Q: The target is a gammaproteobacterial acyl carrier protein: MERANLYLILKAELLNIAPEASLDDVDGNADLREELDLDSLDFLHLIIAIGKRIGVEIPEADYGRIHSLDALLDYLESSEALARKRS

The starting nanobody, numbered sequentially like the target, is: QVKLQESGGGLVQPGGSLRLSCASSVPLSSFIVMGWYRQAPGKQRELVAGISINGVTAYADSVKGRFTISRDDAKNTVFLQMNSLTTEDTAVYYCNAVLYPDSRTYEYWGQGTQVTVSS

Predicted starting complex, target first:
Amino acid sequence: MERANLYLILKAELLNIAPEASLDDVDGNADLREELDLDSLDFLHLIIAIGKRIGVEIPEADYGRIHSLDALLDYLESSEALARKRS
Amino acid sequence: QVKLQESGGGLVQPGGSLRLSCASSVPLSSFIVMGWYRQAPGKQRELVAGISINGVTAYADSVKGRFTISRDDAKNTVFLQMNSLTTEDTAVYYCNAVLYPDSRTYEYWGQGTQVTVSS
Repeated sequence: MERANLYLILKAELLNIAPEASLDDVDGNADLREELDLDSLDFLHLIIAIGKRIGVEIPEADYGRIHSLDALLDYLESSEALARKRS
Repeated sequence: QVKLQESGGGLVQPGGSLRLSCASSVPLSSFIVMGWYRQAPGKQRELVAGISINGVTAYADSVKGRFTISRDDAKNTVFLQMNSLTTEDTAVYYCNAVLYPDSRTYEYWGQGTQVTVSS
């Protein structure tokens, strides 16, 4: 899946959870929860929602690797690619 | 099998407009995202505009304010309105769509339509 498609899917799921938030001006290296003013529950819901949408599992042990926008997109890109290979 | 068919490309002068269409063989509600990509000779394919099932959009910085993506669910068609065209917009434009992950093939591409901006 193209990285830009992953970004758009993430943007759409964020709208469902935090309709006031926007990814448009988020620095890719910045802490995503701080930039979007997400609490831990909203962040958990976002991670679960995006994982379900693209058919990957994001184990809680990996949450420390997905704290920024770019880190999350890199993670999703790699995980989605592995899911395609197993199919 | 999902099929995507682009139309509306052609030759246009700088400052002109074109409207691209992407007709889908299935309802647009089957896709989590749809969009337009372009590839100029010798360059990598890049996103131009995308739209989610919820109507959320994203645009490349180079086209913001000039291009508009829209969808017509009744016609199973996604559109790209291209205004204020420049020679840098010359490329093959591809329709792209992603299904829900419960199918073995998730991603579909059209054959492409040529857009040429030249005086």

A: Every structure and binding outcome discussed here is a computational prediction, not a measurement.

Q: The first step makes G50→D, A58→T, N96→G and Y100→N in the binder. G50 grazes target L8, A58 grazes target L8 and K11, N96 hydrogen-bonds to target N5, and Y100 rests on target R53. Is this favourable or unfavourable for binding?

A: Strongly unfavourable in the prediction, with no reliable binding arrangement found. Losing the amide at binder 96 or placing a charge beside the target's leucine could be responsible, but the substitutions cannot be separated.

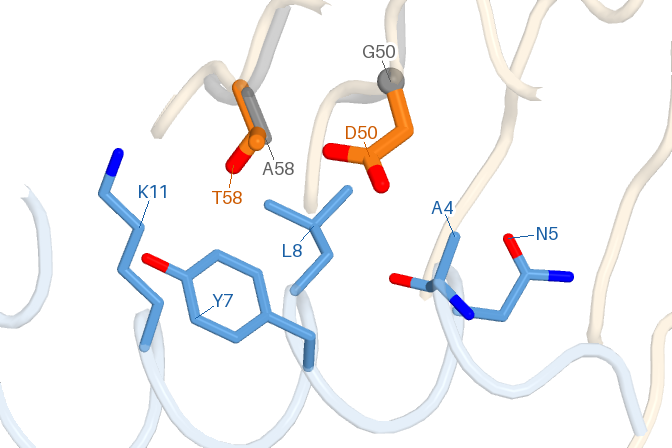
A58→T and G50→D overlaid on the earlier pose near target L8 and K11, with old side chains gray, new ones orange and target residues blue. Each close-up shows one of several predicted models, with close polar atoms joined by dashes; the text follows the consensus of the predictions, so the two can differ.

Q: In CDR2, binder V56 packs against target K11 and A12. Is the V56→F variant a weaker or stronger partner?

A: Much weaker, the prediction suggests, and the complex no longer settles convincingly. This substitution stands alone, so the likely explanation is that a phenyl ring is too bulky for the space against the target helix.

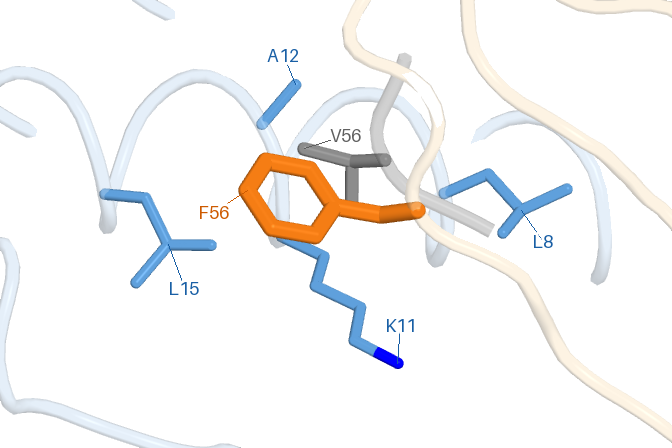
V56→F beside target L8, K11, A12 and L15.

Q: Next come V33→Y, G50→S, Y100→F and P101→G. Binder V33 sits on target N5, L8 and I9, G50 skims target L8, Y100 meets target R53, and P101 covers target R53, I54 and G55. Is binding worse or better?

A: Far worse, as computed, with no dependable pose. Tyrosine may crowd the surface that valine fits, and glycine may loosen CDR3, though neither is tested alone.

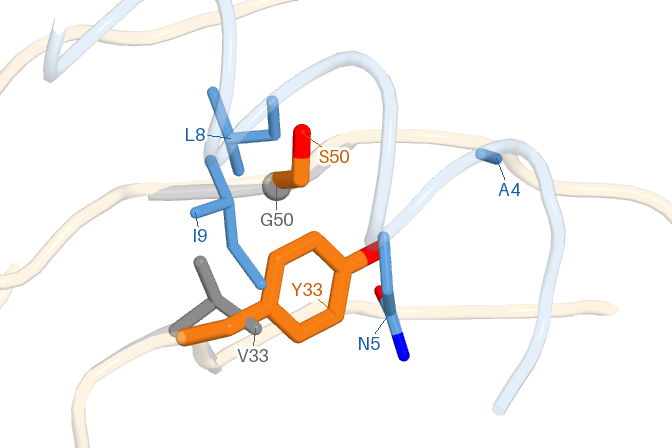
V33→Y and G50→S overlaid on the earlier pose near target N5, L8 and I9.

Q: Binder A58 only brushes target L8 and K11. Does A58→D weaken or strengthen the grip?

A: It is predicted to strengthen it, and this becomes the best design so far. Binder D58 packs against target Y7 and forms a salt bridge with target K11. The gain probably comes from reaching a lysine that alanine could hardly use, and offering it an opposite charge.

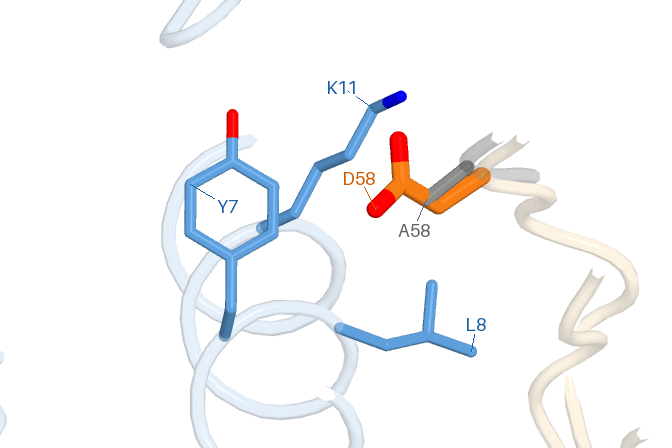
A58→D with target Y7, L8 and K11.

Q: With D58 kept, consider N54→M, D58→S, V98→I and Y100→F. Binder N54 grazes target N16, D58 engages target Y7 and K11, V98 lies on target M1 and N5, and Y100 on target R53. Favourable or unfavourable?

A: Heavily unfavourable by prediction, and no trustworthy pose emerges. Serine gives up the charge facing target K11, but the starting design docks without that charge, so the other substitutions probably contribute.

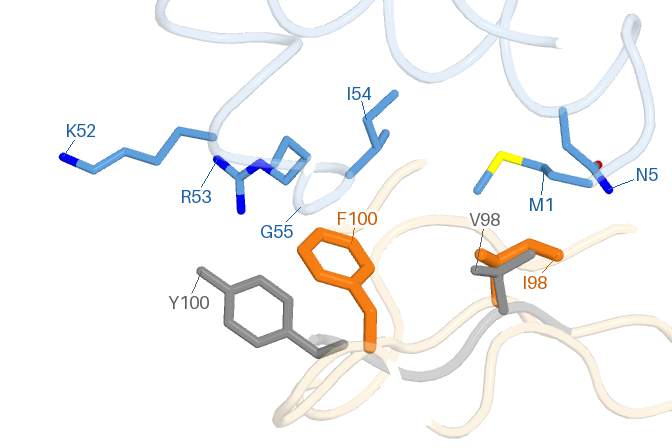
Y100→F and V98→I near target M1, N5 and R53.

Q: The next step is T57→S, D58→N, N96→R and T105→K. Binder T57 makes a backbone hydrogen bond with target K11, D58 contacts target Y7 and K11, N96 bonds to target N5, and T105 brushes target R84. Is this a weaker or stronger partner?

A: Much weaker in the model, and it docks differently. Binder R96 pairs with target D42, N58 packs on target S40 and bonds to its backbone, S57 grazes target E60, and K105 has no lasting contact. The added positive charge may draw the binder toward another acidic patch.

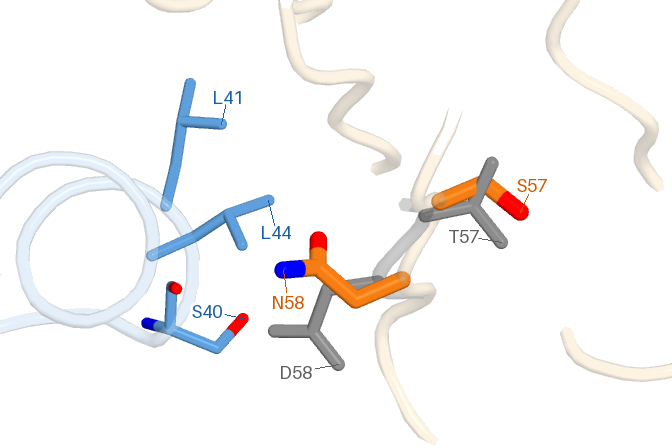
D58→N and T57→S near target S40, L41 and L44, with the old binder overlaid on the new pose.

Q: Binder R104, in CDR3, has no consistent contact with the target. Is binding worse or better with R104→A?

A: Neither; predicted binding is about unchanged. Alanine makes no lasting contact either, so the side chain seems dispensable here. The best design so far keeps R104.

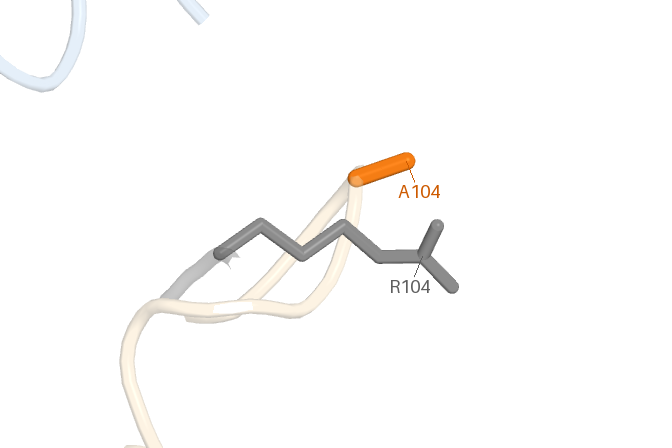
R104→A, with the old binder overlaid on the new pose and no target residue near enough to draw.

Q: Now take G50→E, V56→I, D58→N and N96→H. Binder G50 skims target L8, V56 packs against target K11, A12 and L15, D58 meets target Y7 and K11, and N96 bonds to target N5. Do these weaken or strengthen the grip?

A: They are expected to weaken it greatly, leaving no credible pose. The substitutions add bulk at close-lying positions and remove the charge facing target K11, any of which could matter.

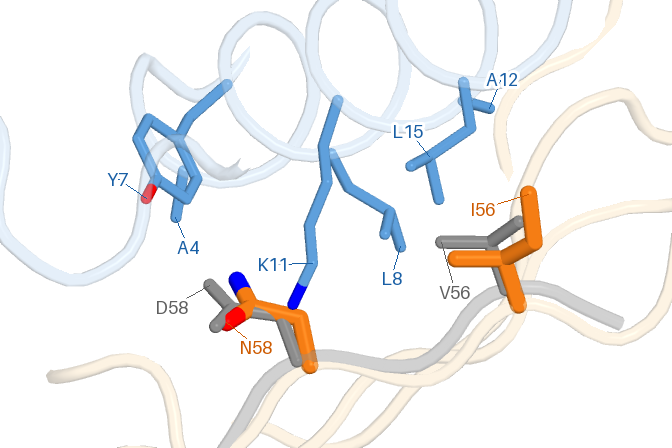
V56→I and D58→N overlaid on the earlier pose near target Y7, K11, A12 and L15.

Q: What about I32→T, G50→A, S52→G and Y100→E? Binder I32 and Y100 rest on target R53, G50 grazes target L8, and S52 grazes target L8 and A12. Favourable or unfavourable?

A: Unfavourable, as modelled. Binder T32 packs on target I9 and R53, E100 forms a salt bridge with target R53, and A50 and G52 just reach target L8. Binder N54 also gains a bond to the backbone of target A12, and V56 gains packing on target L8. These contacts do not explain the decline.

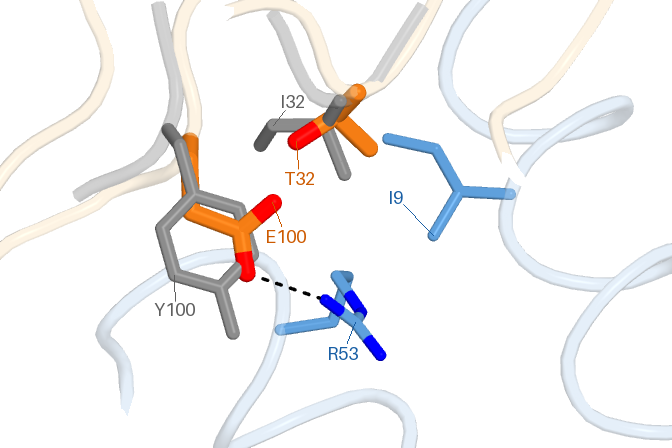
I32→T and Y100→E beside target I9 and R53.

Q: Another step combines V33→F, N96→S, Y100→Q and Y106→R. Binder V33 covers target N5, L8 and I9, N96 bonds to target N5, Y100 leans on target R53, and Y106 brushes target R84. Weaker or stronger?

A: Far weaker, the prediction indicates, without a convincing complex. As with tyrosine earlier, a ring at binder 33 may not fit against the helix, although the other substitutions share the suspicion.

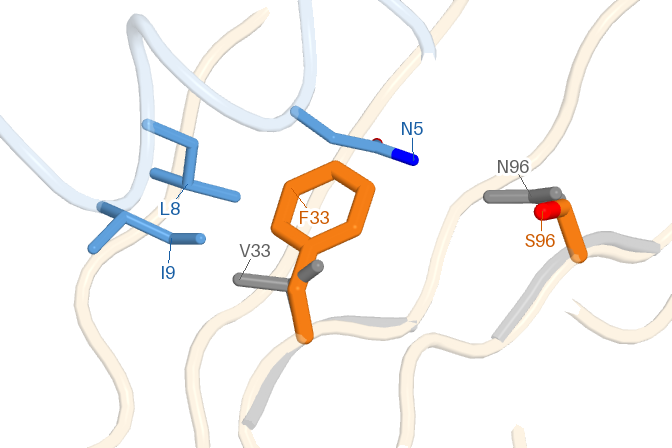
V33→F and N96→S overlaid on the earlier pose near target N5, L8 and I9.

Q: Binder Y106 makes only glancing contact with target R84. Is binding worse or better with Y106→Q alone?

A: Neither, as far as the prediction can tell, so it is not kept. Glutamine brushes target R84 just as lightly, suggesting that the tyrosine ring contributes little.

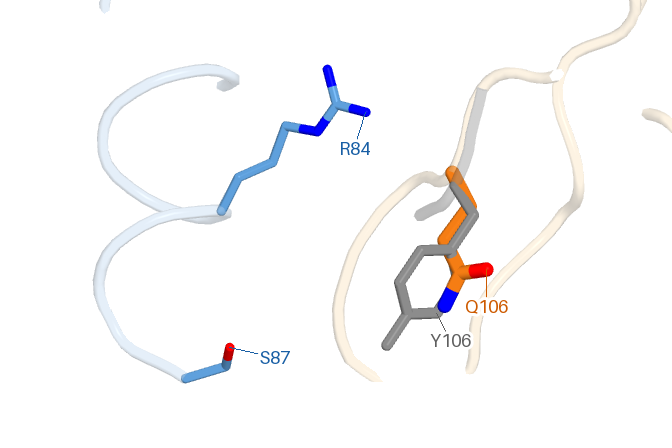
Y106→Q near target R84 and S87.

Q: Next are I53→D, N54→E, L99→R and Y106→W. Binder I53 and L99 make no lasting contact, N54 grazes target N16, and Y106 grazes target R84. Do they weaken or strengthen the grip?

A: They strengthen the predicted grip, and all carry into the best design so far. Binder D53 forms a salt bridge with target R53, E54 hydrogen-bonds to target N16, and W106 packs on target M1, E80 and R84, while R99 stays unengaged. Binder V56 gains target L8, and E107 loses its bond to target N5. Putting underused positions to work plausibly helps, but no single substitution can take the credit.

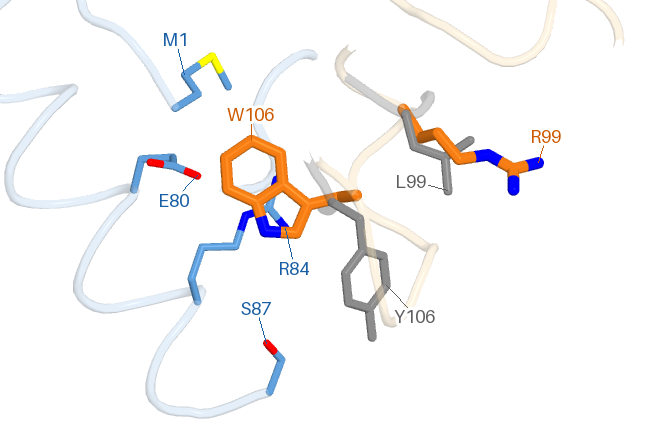
Y106→W and L99→R, with target M1, E80 and R84.

Q: On that design, consider S52→Y, D53→P, N96→D and P101→L. Binder S52 skims target L8 and A12, D53 pairs with target R53, N96 bonds to target N5, and P101 lies over target R53, I54 and G55. Favourable or unfavourable?

A: Very unfavourable in the computation, with no settled pose. Proline removes the charge pairing and may distort CDR2, while tyrosine could crowd the target helix. The cause is not isolated.

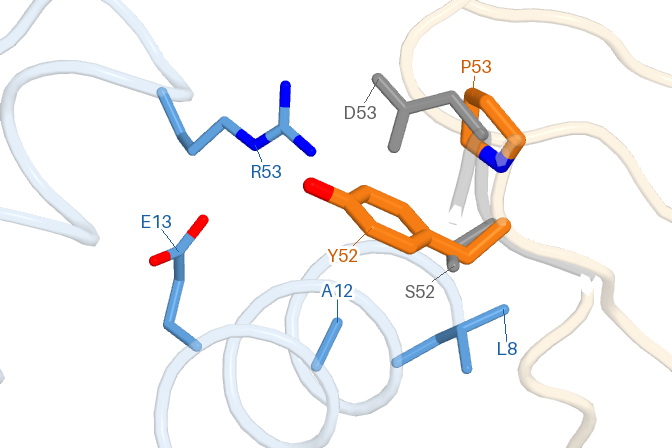
S52→Y and D53→P overlaid on the earlier pose near target L8, A12 and R53.

Q: Take D53→N, N96→S, Y100→D and P101→D. Binder D53 pairs with target R53, N96 bonds to target N5, Y100 now hydrogen-bonds to target R53, and P101 covers target R53, I54 and G55. Is this partner weaker or stronger?

A: Weaker, by prediction. Binder N53 and D101 disengage, S96 only grazes target N5, and D100 only grazes target R53. Binder E54 loses its bond to target N16 and V98 leaves target M1, though V98 and E107 pick up target N5. Shorter or uncharged replacements seem to surrender more than they recover.

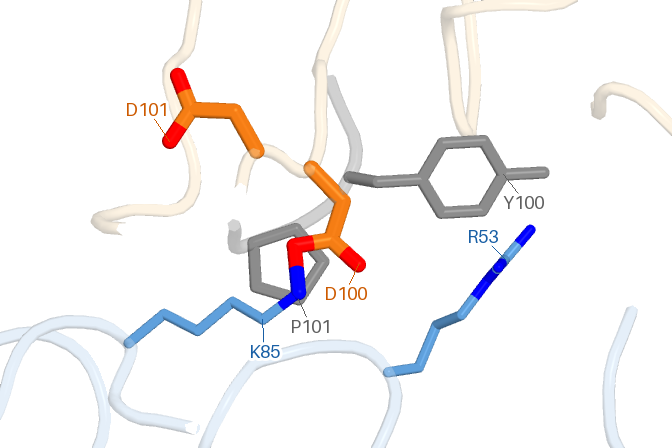
P101→D and Y100→D near target R53 and K85, with the old binder overlaid on the new pose.

Q: Then come I32→L, G50→E, S52→Y and D58→G. Binder I32 packs on target I9, G50 brushes target L8, S52 brushes target L8 and A12, and D58 engages target Y7 and K11. Is binding worse or better?

A: Much worse in the prediction, which finds no reliable arrangement. Large side chains at binder 50 and 52 may collide with the helix around target L8, and glycine cannot replace the aspartate's contacts.

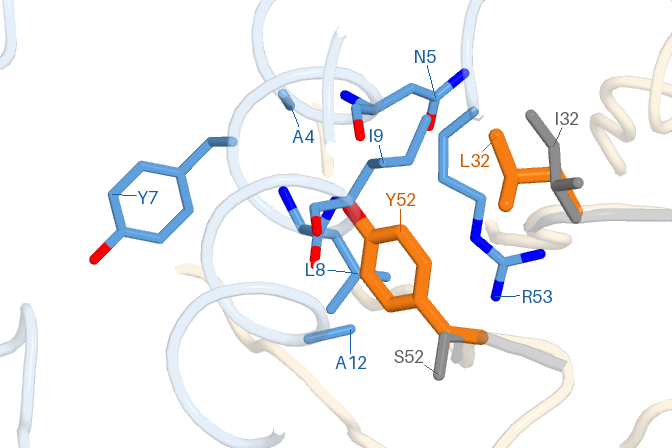
I32→L and S52→Y overlaid on the earlier pose near target L8, I9 and A12.

Q: Now I32→T, V33→A, S52→G and Y100→E. Binder I32 touches target I9, V33 covers target N5, L8 and I9, S52 grazes target L8 and A12, and Y100 bonds to target R53. Does the grip weaken or strengthen?

A: The modelled grip weakens sharply. Binder T32, G52 and E100 make the same contacts as when last tried, but A33 no longer reaches target I9. Binder Y37, E54 and D58 lose their polar links to target N5, N16 and K11 respectively, despite gains by V98 on target N5 and W106 on target E80. Alanine may underfill a central position, unsettling its surroundings.

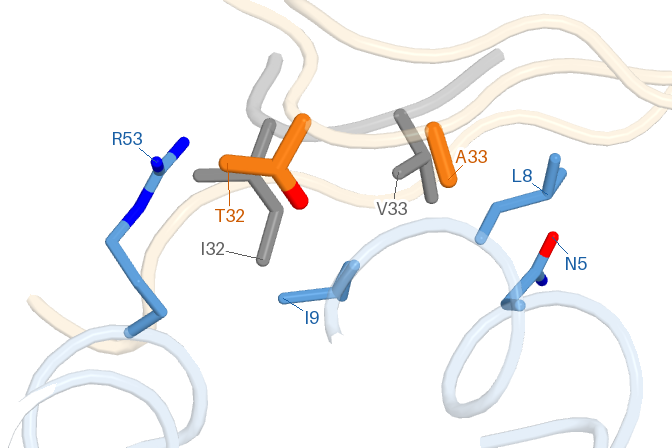
V33→A and I32→T against target N5, L8, I9 and R53.

Q: In CDR3, consider Y100→L, P101→L, R104→A and E107→A. Binder Y100 bonds to target R53, P101 rests on target R53, I54 and G55, R104 is unengaged, and E107 touches target M1 while lying near the similarly charged target E2. Favourable or unfavourable?

A: Favourable, as predicted, and this becomes the best design so far. Binder L100 packs on target I54 and A104 on target R84, while L101 loses contact and A107 just brushes target M1. Binder T105 gains packing on target M1 and I54, and V98 on target N5. Nonpolar packing and relief of charge repulsion are plausible reasons. R104→A was neutral alone earlier, so any benefit from it probably depends on its new surroundings.

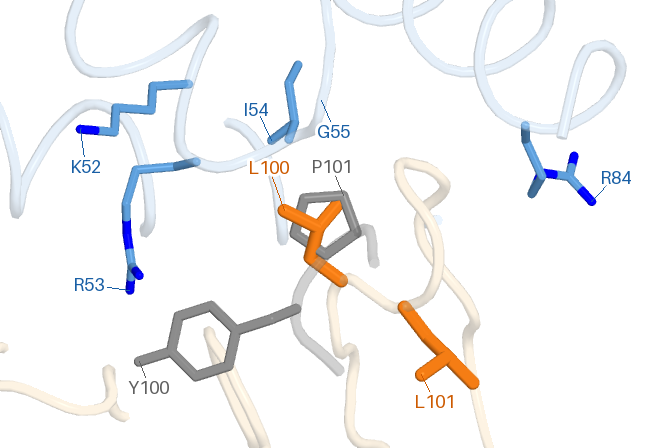
P101→L and Y100→L near target R53, I54 and G55.

Q: From there, take S52→M, T57→E, V98→L and T105→H. Binder S52 skims target L8 and A12, T57 has a backbone bond with target K11, V98 packs on target M1 and N5, and T105 packs on target M1 and I54 and bonds to target E80. Weaker or stronger?

A: Much weaker, the model suggests. Binder M52 packs on target L8, I9 and A12, E57 keeps the backbone bond, and L98 retains only target M1. Binder H105 packs on target M1, I54 and E80, bonding instead to the backbone of target I54. Binder V33 loses target L8, and E54 trades target N16 for a salt bridge with target R53. The larger side chains may displace well-fitted ones, though the contacts hardly explain so large a drop.

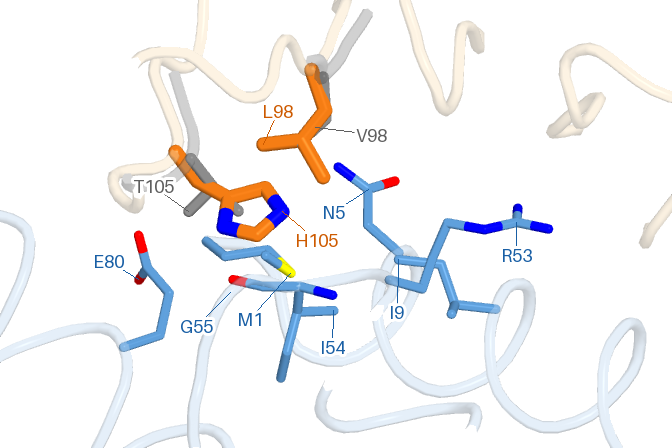
T105→H and V98→L near target M1, N5, I54 and E80.

Q: Consider G50→A, E54→L, V56→A and T57→Y. Binder G50 grazes target L8, E54 bonds to target N16 near the negative target E13, V56 packs on target L8, K11, A12 and L15, and T57 has its backbone bond with target K11. Is binding worse or better?

A: Worse, as computed. Binder A50 still grazes target L8 and Y57 keeps the backbone bond, but L54 and A56 pack only on target A12. Binder S52 gains target L8, while V98 loses target N5. The thinner packing at binder 56 and the missing hydrogen bond at binder 54 probably outweigh any relief of repulsion.

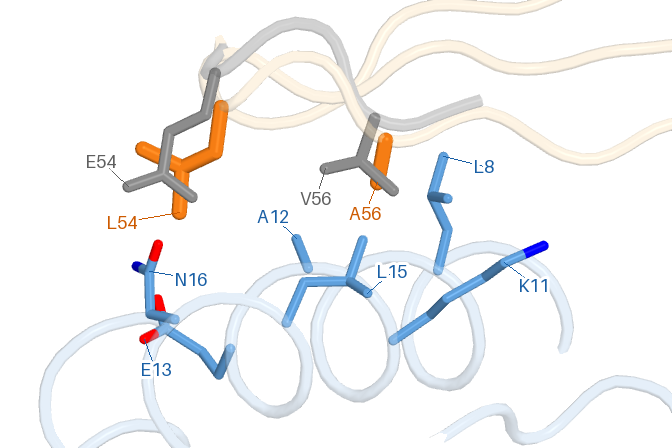
V56→A and E54→L near target A12, L15 and N16.

Q: Which design is best overall?

A: It carries I53→D, N54→E, A58→D, L99→R, Y100→L, P101→L, R104→A, Y106→W and E107→A. It is predicted to bind far better than the start, with a confidently modelled interface. Its sequence is: QVKLQESGGGLVQPGGSLRLSCASSVPLSSFIVMGWYRQAPGKQRELVAGISDEGVTDYADSVKGRFTISRDDAKNTVFLQMNSLTTEDTAVYYCNAVRLLDSATWAYWGQGTQVTVSS

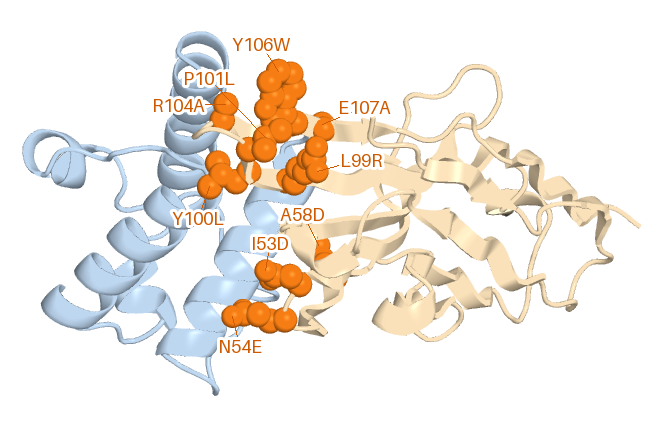
The final complex, with the target pale blue, the binder pale orange and side chains that differ from the start as orange spheres.

Q: What does this target want from a binder?

A: The predictions favor a close fit along the target helix from A4 to N16. That means valine-sized side chains at binder 33 and 56, small residues at 50 and 52, and binder N96 and Y37 bonding to target N5. Binder I32 packs on target I9 and R53, while framework L47 rests on target A4, and R45 and W109 engage target E2.

In CDR2 they favor acidic residues: binder D53 facing target R53, E54 bonding to target N16, and D58 against target Y7. Only D58 is shown to help on its own, and in the final model it lies near the negative target D24, with its salt bridge to target K11 no longer evident. In CDR3 they favor modest, uncharged side chains, with binder V98, L100, A104 and T105 covering target M1, I54, E80 and R84.

They argue most directly against phenylalanine at binder 56. Variants that change binder 33, 50, 52 or 96, or put an acid at 100, also consistently lose predicted binding, although those substitutions always come with others.